The binder covered a patch of the target that ran along a strand bearing methionine and leucine side chains, through an acidic loop and on to a short helix. The target was a beta/gamma crystallin 'Greek key' domain-containing protein from Clupeocephala, and the binder was a 125-residue nanobody. All structures and outcomes here were computed, with effects on binding inferred from models of the complex rather than measured.

Target sequence: MFGPTLEAYITMSKQSGGSYKIRIYSRPDFKGQMMELCDDCESTHESFQCRSIQSCNVMEGYWTLYEHPGFLGRQYFMAPGEYRKFTEWGAACATIGSFRRIAEF

Starting nanobody: QVQLVESGGGSVQAGGSLRLSCAASGKTSSVKLYGWFRQAPGKEREGVAALDARSGSTYYADSVKGRFTVSLDNAKNTVYLQMNSLKPEDTALYYCAAQFVRLVDPLRPSFYFYWGQGTQVTVSA

Backbone model:
Amino acid sequence: MFGPTLEAYITMSKQSGGSYKIRIYSRPDFKGQMMELCDDCESTHESFQCRSIQSCNVMEGYWTLYEHPGFLGRQYFMAPGEYRKFTEWGAACATIGSFRRIAEF
Amino acid sequence: QVQLVESGGGSVQAGGSLRLSCAASGKTSSVKLYGWFRQAPGKEREGVAALDARSGSTYYADSVKGRFTVSLDNAKNTVYLQMNSLKPEDTALYYCAAQFVRLVDPLRPSFYFYWGQGTQVTVSA
């Protein structure tokens, strides 16, 4: 599987001007419960009713989704765009425990 | 992991003032946003005021701007809502809420995870 490196995402994030916005959804195709964030989420377990993120719209900035809370486990690098199901970001399941902006340093 | 207990509700005549308190306990150092919400009979819950616990930035619904003030006493882990120039339309059950993430819209009830039980405010004509 070939895709942009983390360093490439950091570079693209710098060029996009540092604005961050992501909508996450509990069901595919932007259905179910929605939350719109502009900052990191260290634990979906403590911030959301569900642990499944099945679709998302990366509206501003570049983000990393992580399998576990605390930015641990498998990670998925996300460019701005629509992701109508979790397989579109390369995941085998919808479990996301944390996520954060791709920001400098 | 955060418990919220509201107090200070009651009955007051139009033009009066009340101060609501929300005592927070538990994992309070992780709270990024505190919010005040209200629900009148037969209506949906709506955002009233919110406060960013670190920066101190405040957010208000248009219907309460200039009349209500939200504040936080970090030493007591207590959030206040000072309500002045009260109107009968302010009659509602008032809730305190908390969230561990910063939100694009801090006044949207569905984005808050931790909730108190509510305190009743009744404003008579």

Numbering runs sequentially along each chain and follows no antibody scheme. The target's strand held Met34, Met35, Glu36 and Leu37, its loop ran from Cys38 to Cys41, and its helix carried Glu46 and Ser47. The nanobody engaged them mostly through CDR3, where every substitution below lay, while its CDR1 residue Lys27 formed a salt bridge with Glu46. Each variant was built on and compared with the baseline, the best design up to that point, beginning with the starting nanobody.

## Variant 1

Val101Leu/Val104Asn ranked worse than the baseline. The binder's Val101 had packed against target Leu37 and Cys41, while Val104 lay against Lys21, Glu36 and Leu37 and shared a backbone hydrogen bond with Glu36. Both valines lost the beta-branching that suits an extended backbone, but the variant could not be placed reliably on the target, leaving the cause uncertain.

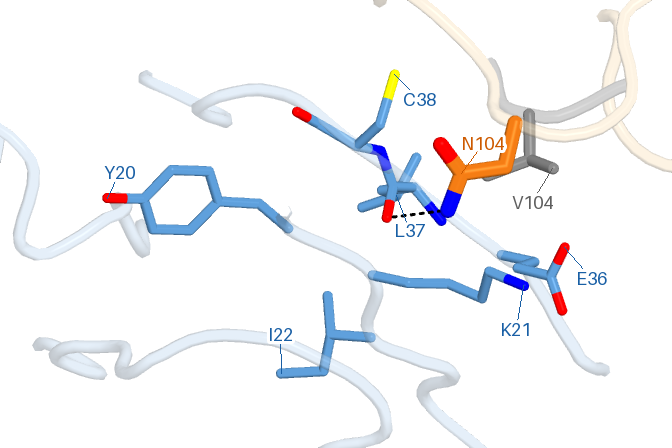
Val104Asn near target Lys21, Glu36 and Leu37, with the old side chain in gray, the new one in orange and target residues in blue. Each close-up shows one of several predicted models, with close polar atoms joined by dashes; the discussion ignores those that don't recur across predictions.

## Variant 2

Leu103Lys/Phe111Lys/Tyr114Phe was computed to be unfavorable and gave no dependable binding geometry. The binder's Leu103 and Phe111 had covered target Met35, with Phe111 also reaching Met34, and charged lysines were probably poor partners for this nonpolar surface. Position 114 also lost its hydroxyl, where tyrosine had hydrogen-bonded to the backbone of target Glu46.

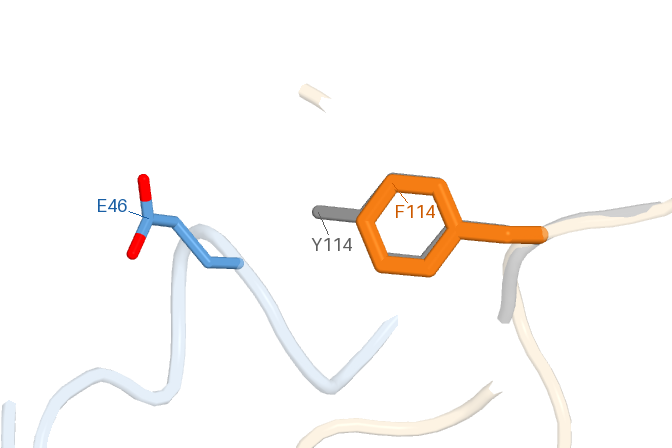
Tyr114Phe beside target Glu46, superposed on the baseline complex.

## Variant 3

With Arg102Ser/Leu103Ile/Tyr114Leu, the modelled interface deteriorated. The binder's Arg102 had packed on target Asp39 and formed a salt bridge with it, which a short, neutral serine cannot do. Isoleucine kept position 103 hydrophobic, while leucine removed the hydrogen-bonding side chain at 114. No trustworthy complex emerged to separate these effects.

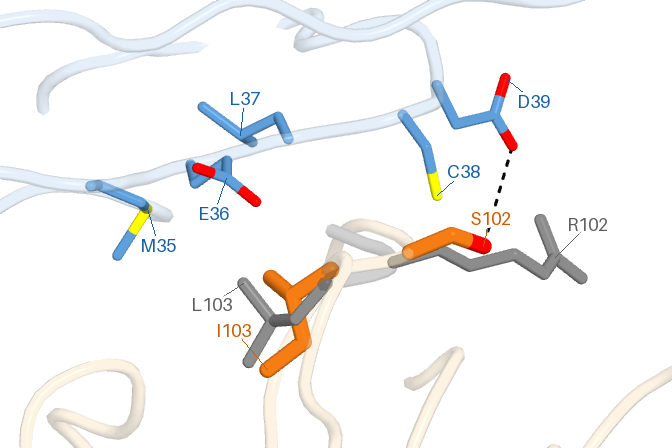
Arg102Ser and Leu103Ile along target Met35 to Asp39.

## Variant 4

Phe100Ile/Leu103Met/Val104Lys was expected to reduce affinity, and its placement was uncertain. The binder gave up the ring that had rested on target Glu46 and gained a more flexible side chain at the Met35 contact. Lysine at 104 might have paired with target Glu36, but could equally have been repelled by Lys21.

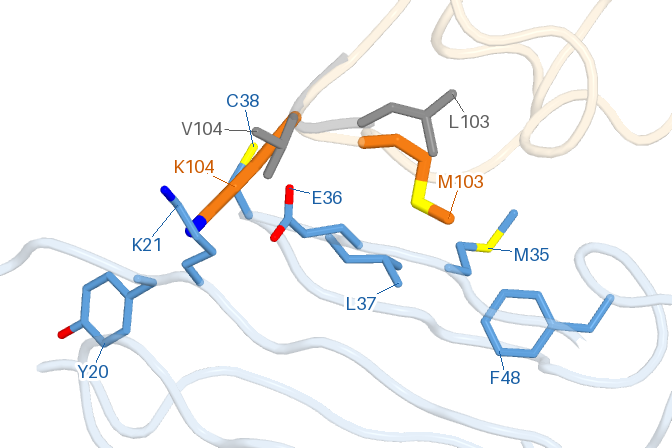
Val104Lys and Leu103Met near target Lys21, Met35 and Glu36, superposed on the baseline complex.

## Variant 5

Arg102Ala/Tyr114Glu ranked worse, without a settled position on the target. Alanine removed the charge that had paired with target Asp39, and glutamate put a negative charge where tyrosine had bonded to the Glu46 backbone. Both substitutions plausibly made the binder less complementary to an acidic surface.

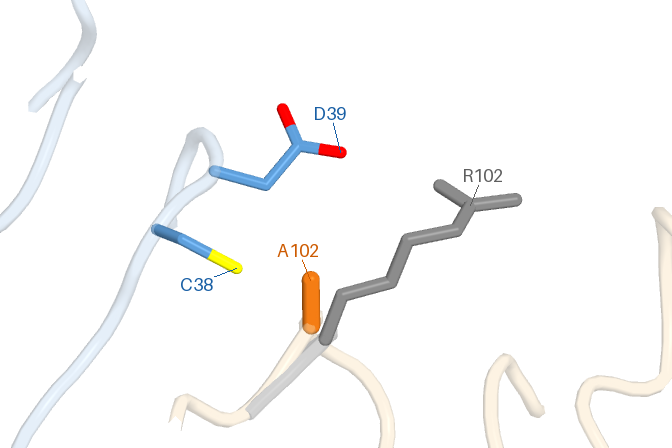
Arg102Ala beside target Cys38 and Asp39, superposed on the baseline complex.

## Variant 6

The computed effect of Arg108Tyr/Phe113Gly was unfavorable. The binder's Arg108 had only grazed target Met34, whereas Phe113 had spread across Glu46, Ser47, Phe48 and Gln49. Glycine may have loosened the CDR3 backbone, although the model was too uncertain to show new contacts.

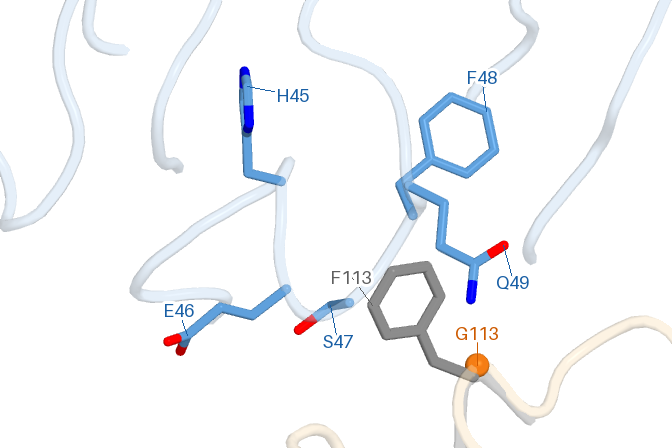
Phe113Gly beside target His45 to Gln49.

## Variant 7

Arg102His/Val104His was predicted to reduce affinity and yielded no reliable complex. Histidine is shorter than arginine and mostly uncharged at neutral pH, so it was probably a weak partner for target Asp39. The other histidine replaced a compact valine beside target Lys21 and Glu36.

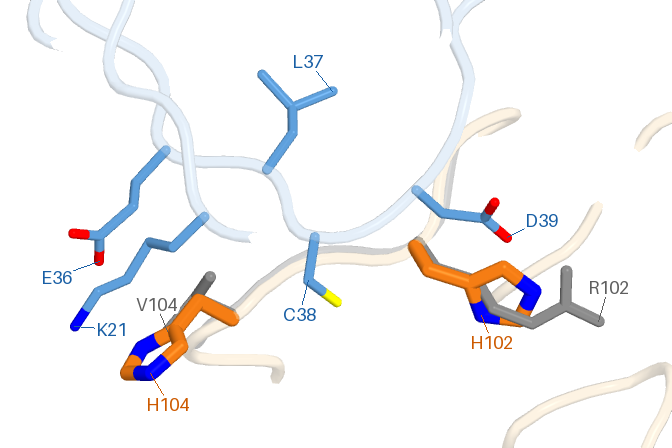
Val104His and Arg102His near target Lys21, Glu36 and Asp39.

## Variant 8

The modelled interface deteriorated with Val101Ile/Leu103His/Phe111Tyr. Isoleucine added bulk at the site facing target Leu37 and Cys41, and the other substitutions brought polar groups to the methionine patch. Crowding or poorer nonpolar packing could have been responsible, but no convincing arrangement was found.

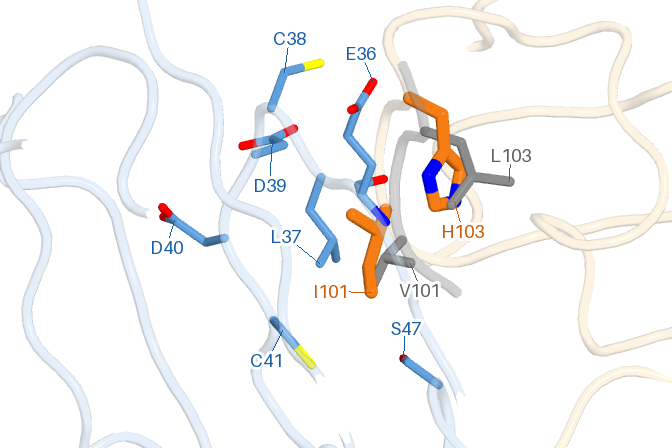
Val101Ile and Leu103His along target Glu36 to Cys41.

## Variant 9

Phe100Asn/Val101Tyr/Phe113Tyr ranked below the baseline, and its docking was unresolved. Asparagine removed the ring over target Glu46, and the ring at 113 gained a hydroxyl. Tyrosine at 101 may have been too large for the space that valine had occupied beside target Leu37 and Cys41.

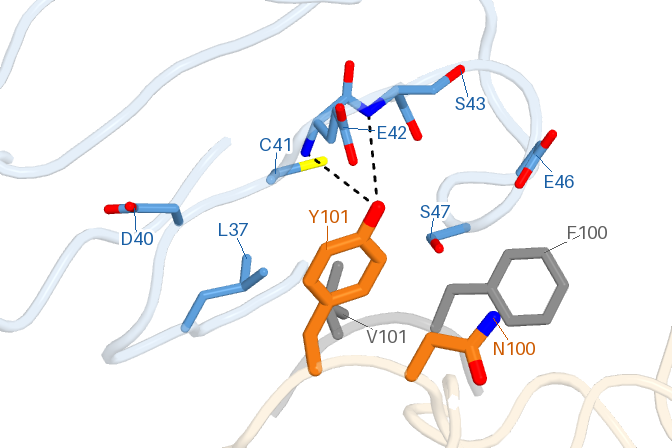
Val101Tyr and Phe100Asn near target Leu37, Cys41 and Glu46.

## Variant 10

Val101Thr/Phe113Ala was expected to enhance affinity greatly and became the baseline. Threonine has nearly the shape of valine but carries a hydroxyl. It kept the packing on target Leu37, gave up that on Cys41, and hydrogen-bonded to the backbone of Asp39 and Asp40, suggesting that this site offered polar partners that valine had left unused.

The binder's Ala113 packed only on target Ser47 and made a backbone hydrogen bond to Gln49, while its Gln99 gained a further hydrogen bond to Ser47. Removing the ring may have let CDR3 settle against the helix, though neither substitution was tested alone.

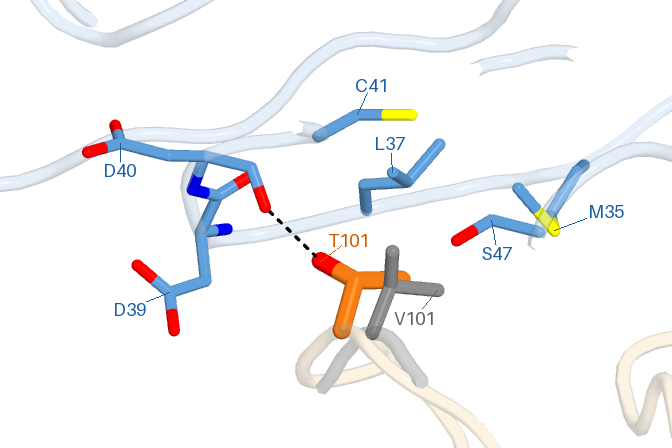
Val101Thr among target Leu37, Asp39, Asp40 and Cys41.

## Variant 11

Val104Asp/Phe111Glu ranked far worse, with no credible placement. Both binder residues had touched target Glu36, and Phe111 had also covered Met34 and Met35. The new carboxylates probably combined charge repulsion with a loss of hydrophobic packing.

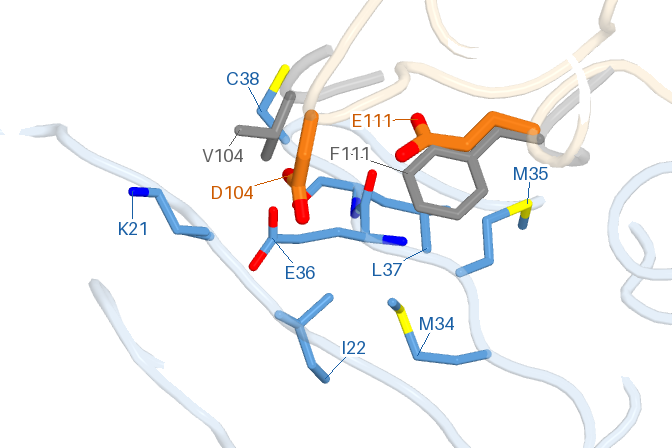
Val104Asp and Phe111Glu near target Met34, Met35 and Glu36, superposed on the baseline complex.

## Variant 12

Thr101Pro/Tyr114Asn was computed to be strongly unfavorable, and the complex became ill-defined. Proline lacks threonine's hydroxyl and constrains the backbone, so it probably could not preserve the bonds to the target's Asp39 and Asp40 backbone. Asparagine also shortened the residue that had reached target Glu46.

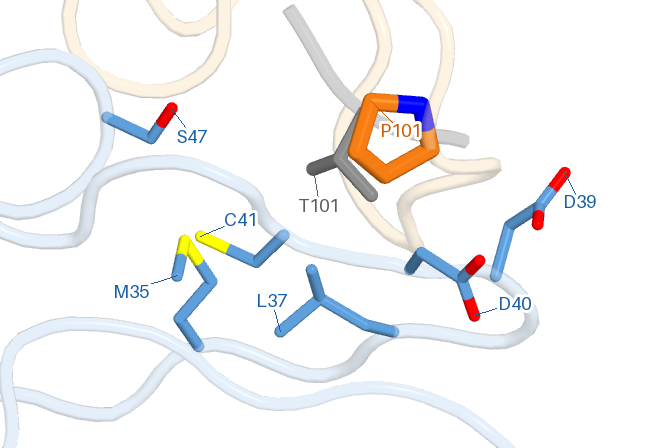
Thr101Pro near target Leu37, Asp39 and Asp40.

## Variant 13

The modelled interface improved with Leu103Ile/Phe111Trp, and both substitutions were carried forward. The binder's Ile103 packed on target Met35, as leucine had. Trp111 retained the packing on Met34, Met35 and Glu36 and added a hydrogen bond to the Met34 backbone. An indole offers both a broad nonpolar face and an NH donor, which plausibly suited this strand. The pair came out ahead even though the binder's Thr101 lost its bond to the Asp39 backbone.

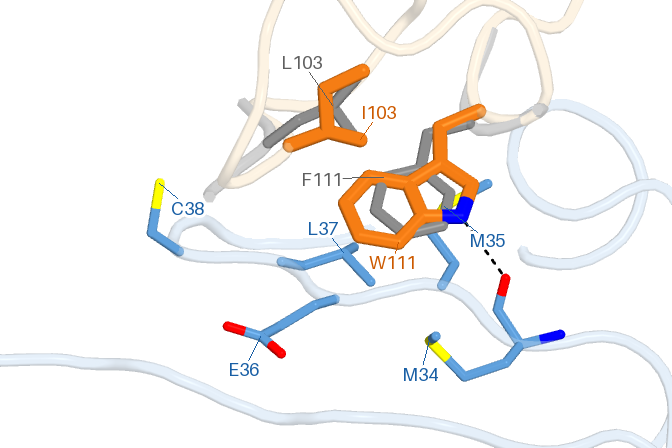
Phe111Trp and Leu103Ile along target Met34 to Cys38.

## Variant 14

Phe100Asp/Tyr114Ser was expected to reduce affinity. Where phenylalanine had packed on target Glu46, aspartate now held a like charge close to it, a likely source of repulsion. The binder's Ser114 lost the bond to the Glu46 backbone and found no lasting contact.

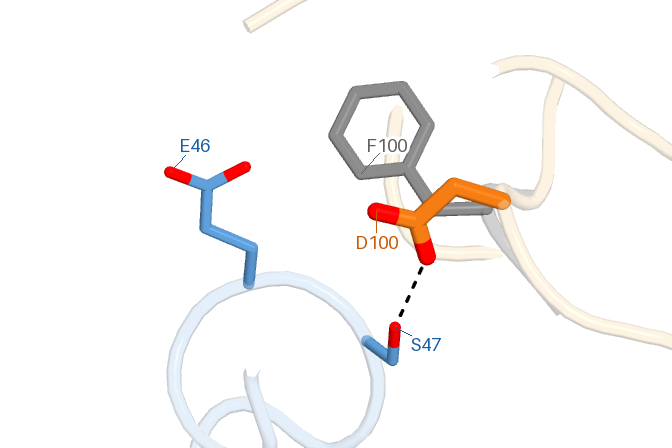
Phe100Asp beside target Glu46 and Ser47.

## Variant 15

Phe100Tyr/Val104Ser/Tyr114Lys ranked better and became the baseline. The binder's Tyr100 kept a ring on target Glu46. Ser104 gave up valine's packing on Lys21 and Leu37, but preserved the backbone pairing with Glu36 and added a side-chain hydrogen bond to that residue. A small hydroxyl side chain thus appeared to suit this polar spot.

Lys114 made no persistent contact, so the old bond from this position to Glu46 was dispensable here. Its charge may have complemented the acidic surface from a distance.

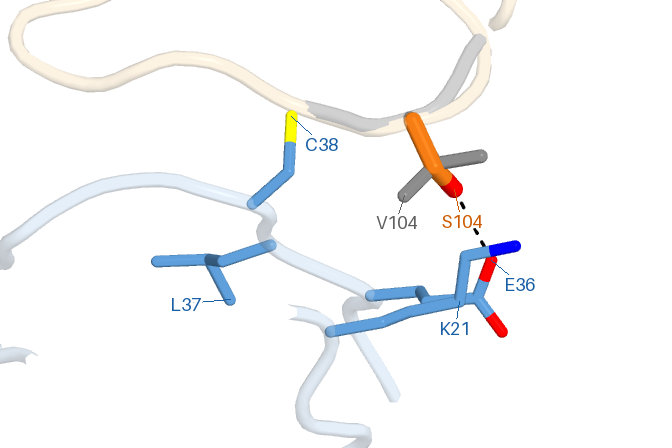
Val104Ser near target Lys21, Glu36 and Leu37.

## Variant 16

With Tyr100Val/Tyr112Ile, the modelled interface deteriorated sharply. Val100 still packed on target Glu46 and also touched Ser47, and position 112 only brushed Gln49 before and after. Elsewhere, the binder lost the Lys27 salt bridge to Glu46 and a Gln99 hydrogen bond to Ser47. One or both rings may have helped organize the contacts around the helix.

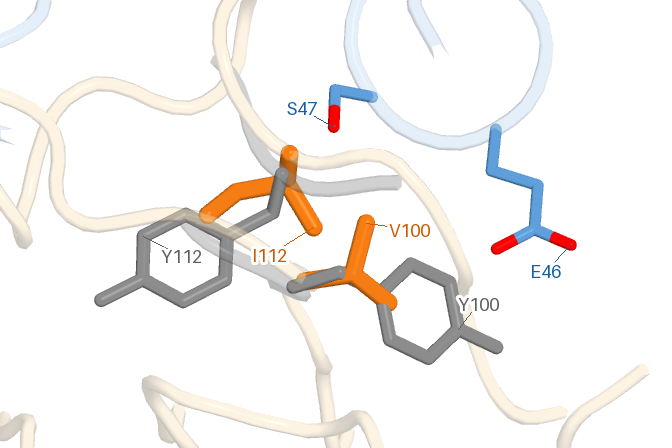
Tyr100Val and Tyr112Ile near target Glu46 and Ser47.

## Variant 17

Tyr100Asn/Ser104Phe was computed to be highly unfavorable. Asn100 made only glancing contact with target Glu46 and Ser47, and the binder's Lys27 salt bridge disappeared. Phe104 kept the backbone pairing with Glu36 and packed on Lys21 and Glu36, but could not supply serine's hydrogen bond. New packing of binder Lys32 on target Asp39 apparently did not offset these losses.

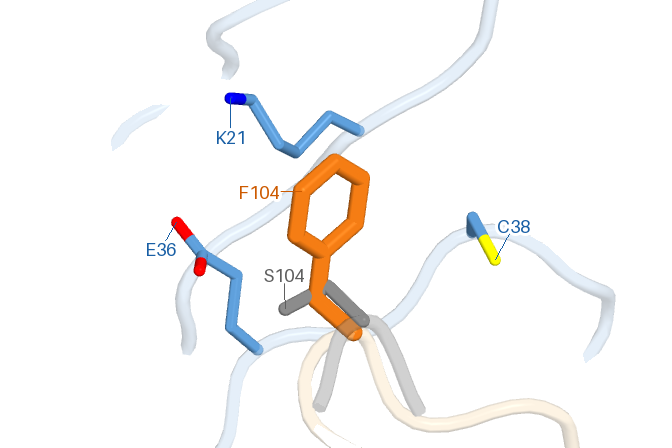
Ser104Phe near target Lys21, Glu36 and Cys38.

## Variant 18

Tyr100Phe/Ile103Val ranked about level with the baseline and was not kept. Phenylalanine still packed on target Glu46 and valine on Met35, suggesting that side-chain class mattered more than exact identity. The binder's Lys27 salt bridge was lost here too, so its loss alone probably did not explain the two preceding outcomes.

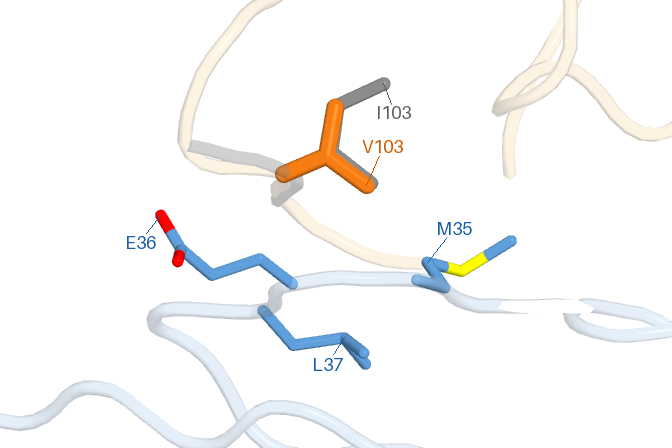
Ile103Val near target Met35, Glu36 and Leu37.

## Variant 19

Thr101Glu/Arg102Ser/Ala113Gly was expected to reduce affinity greatly, and no reliable complex was obtained. Glutamate brought a negative charge to the site where threonine had bonded to the target's Asp40 backbone. Serine replaced an arginine that had paired with the Cys38 backbone and formed a salt bridge with Asp39. Position 113 had by then only light contact with the target, so a mismatch with the acidic loop seemed the likelier cause.

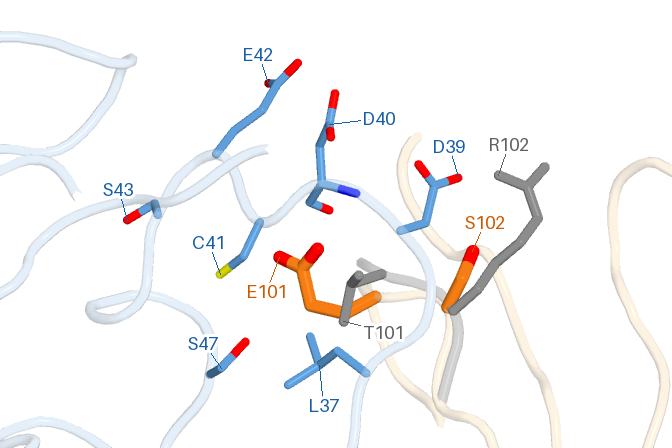
Thr101Glu and Arg102Ser near target Leu37, Asp39 and Asp40.

## The resulting design

The best design overall was variant 15, which carried Phe100Tyr/Val101Thr/Leu103Ile/Val104Ser/Phe111Trp/Phe113Ala/Tyr114Lys relative to the start. It ranked far better than the starting nanobody, and its interface was predicted with confidence.

Final nanobody: QVQLVESGGGSVQAGGSLRLSCAASGKTSSVKLYGWFRQAPGKEREGVAALDARSGSTYYADSVKGRFTVSLDNAKNTVYLQMNSLKPEDTALYYCAAQYTRISDPLRPSWYAKWGQGTQVTVSA

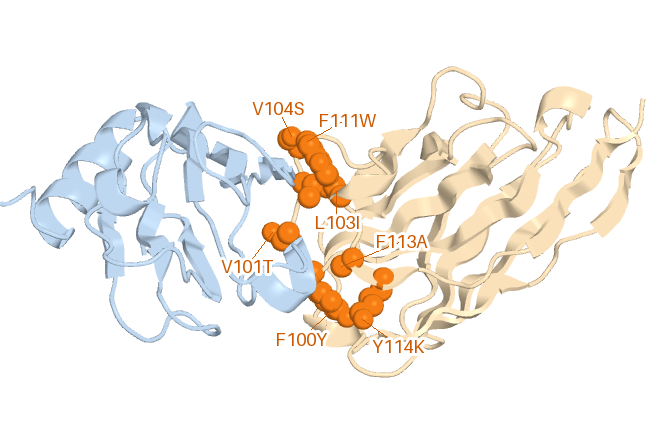
The whole final complex, with the target in pale blue, the binder in pale orange and side chains that differ from the start as orange spheres.

Because substitutions always came in groups, the preferences at single positions remained inferences. Along the target's strand, the predictions favored a branched hydrophobic residue at binder position 103 over Met35, tryptophan at 111 to cover the methionines and bond to the Met34 backbone, and serine at 104 to bond to Glu36. At the acidic loop, they favored threonine at 101, between Leu37 and the Asp40 backbone, and arginine at 102, which joined binder Lys32 in pairing with Asp39. At the helix, they favored an aromatic ring at 100 on Glu46, supported by binder Lys27 on the same residue and Gln99 on Ser47. Alanine sufficed at 113, and 114 needed no direct contact.

The predictions disfavored variants that put acidic side chains near the target's Glu36, Asp39, Asp40 or Glu46, or charges on its methionine patch. They also argued against replacing the binder's Arg102, removing the ring at 100, placing a larger residue or proline at 101, and using glycine at 113.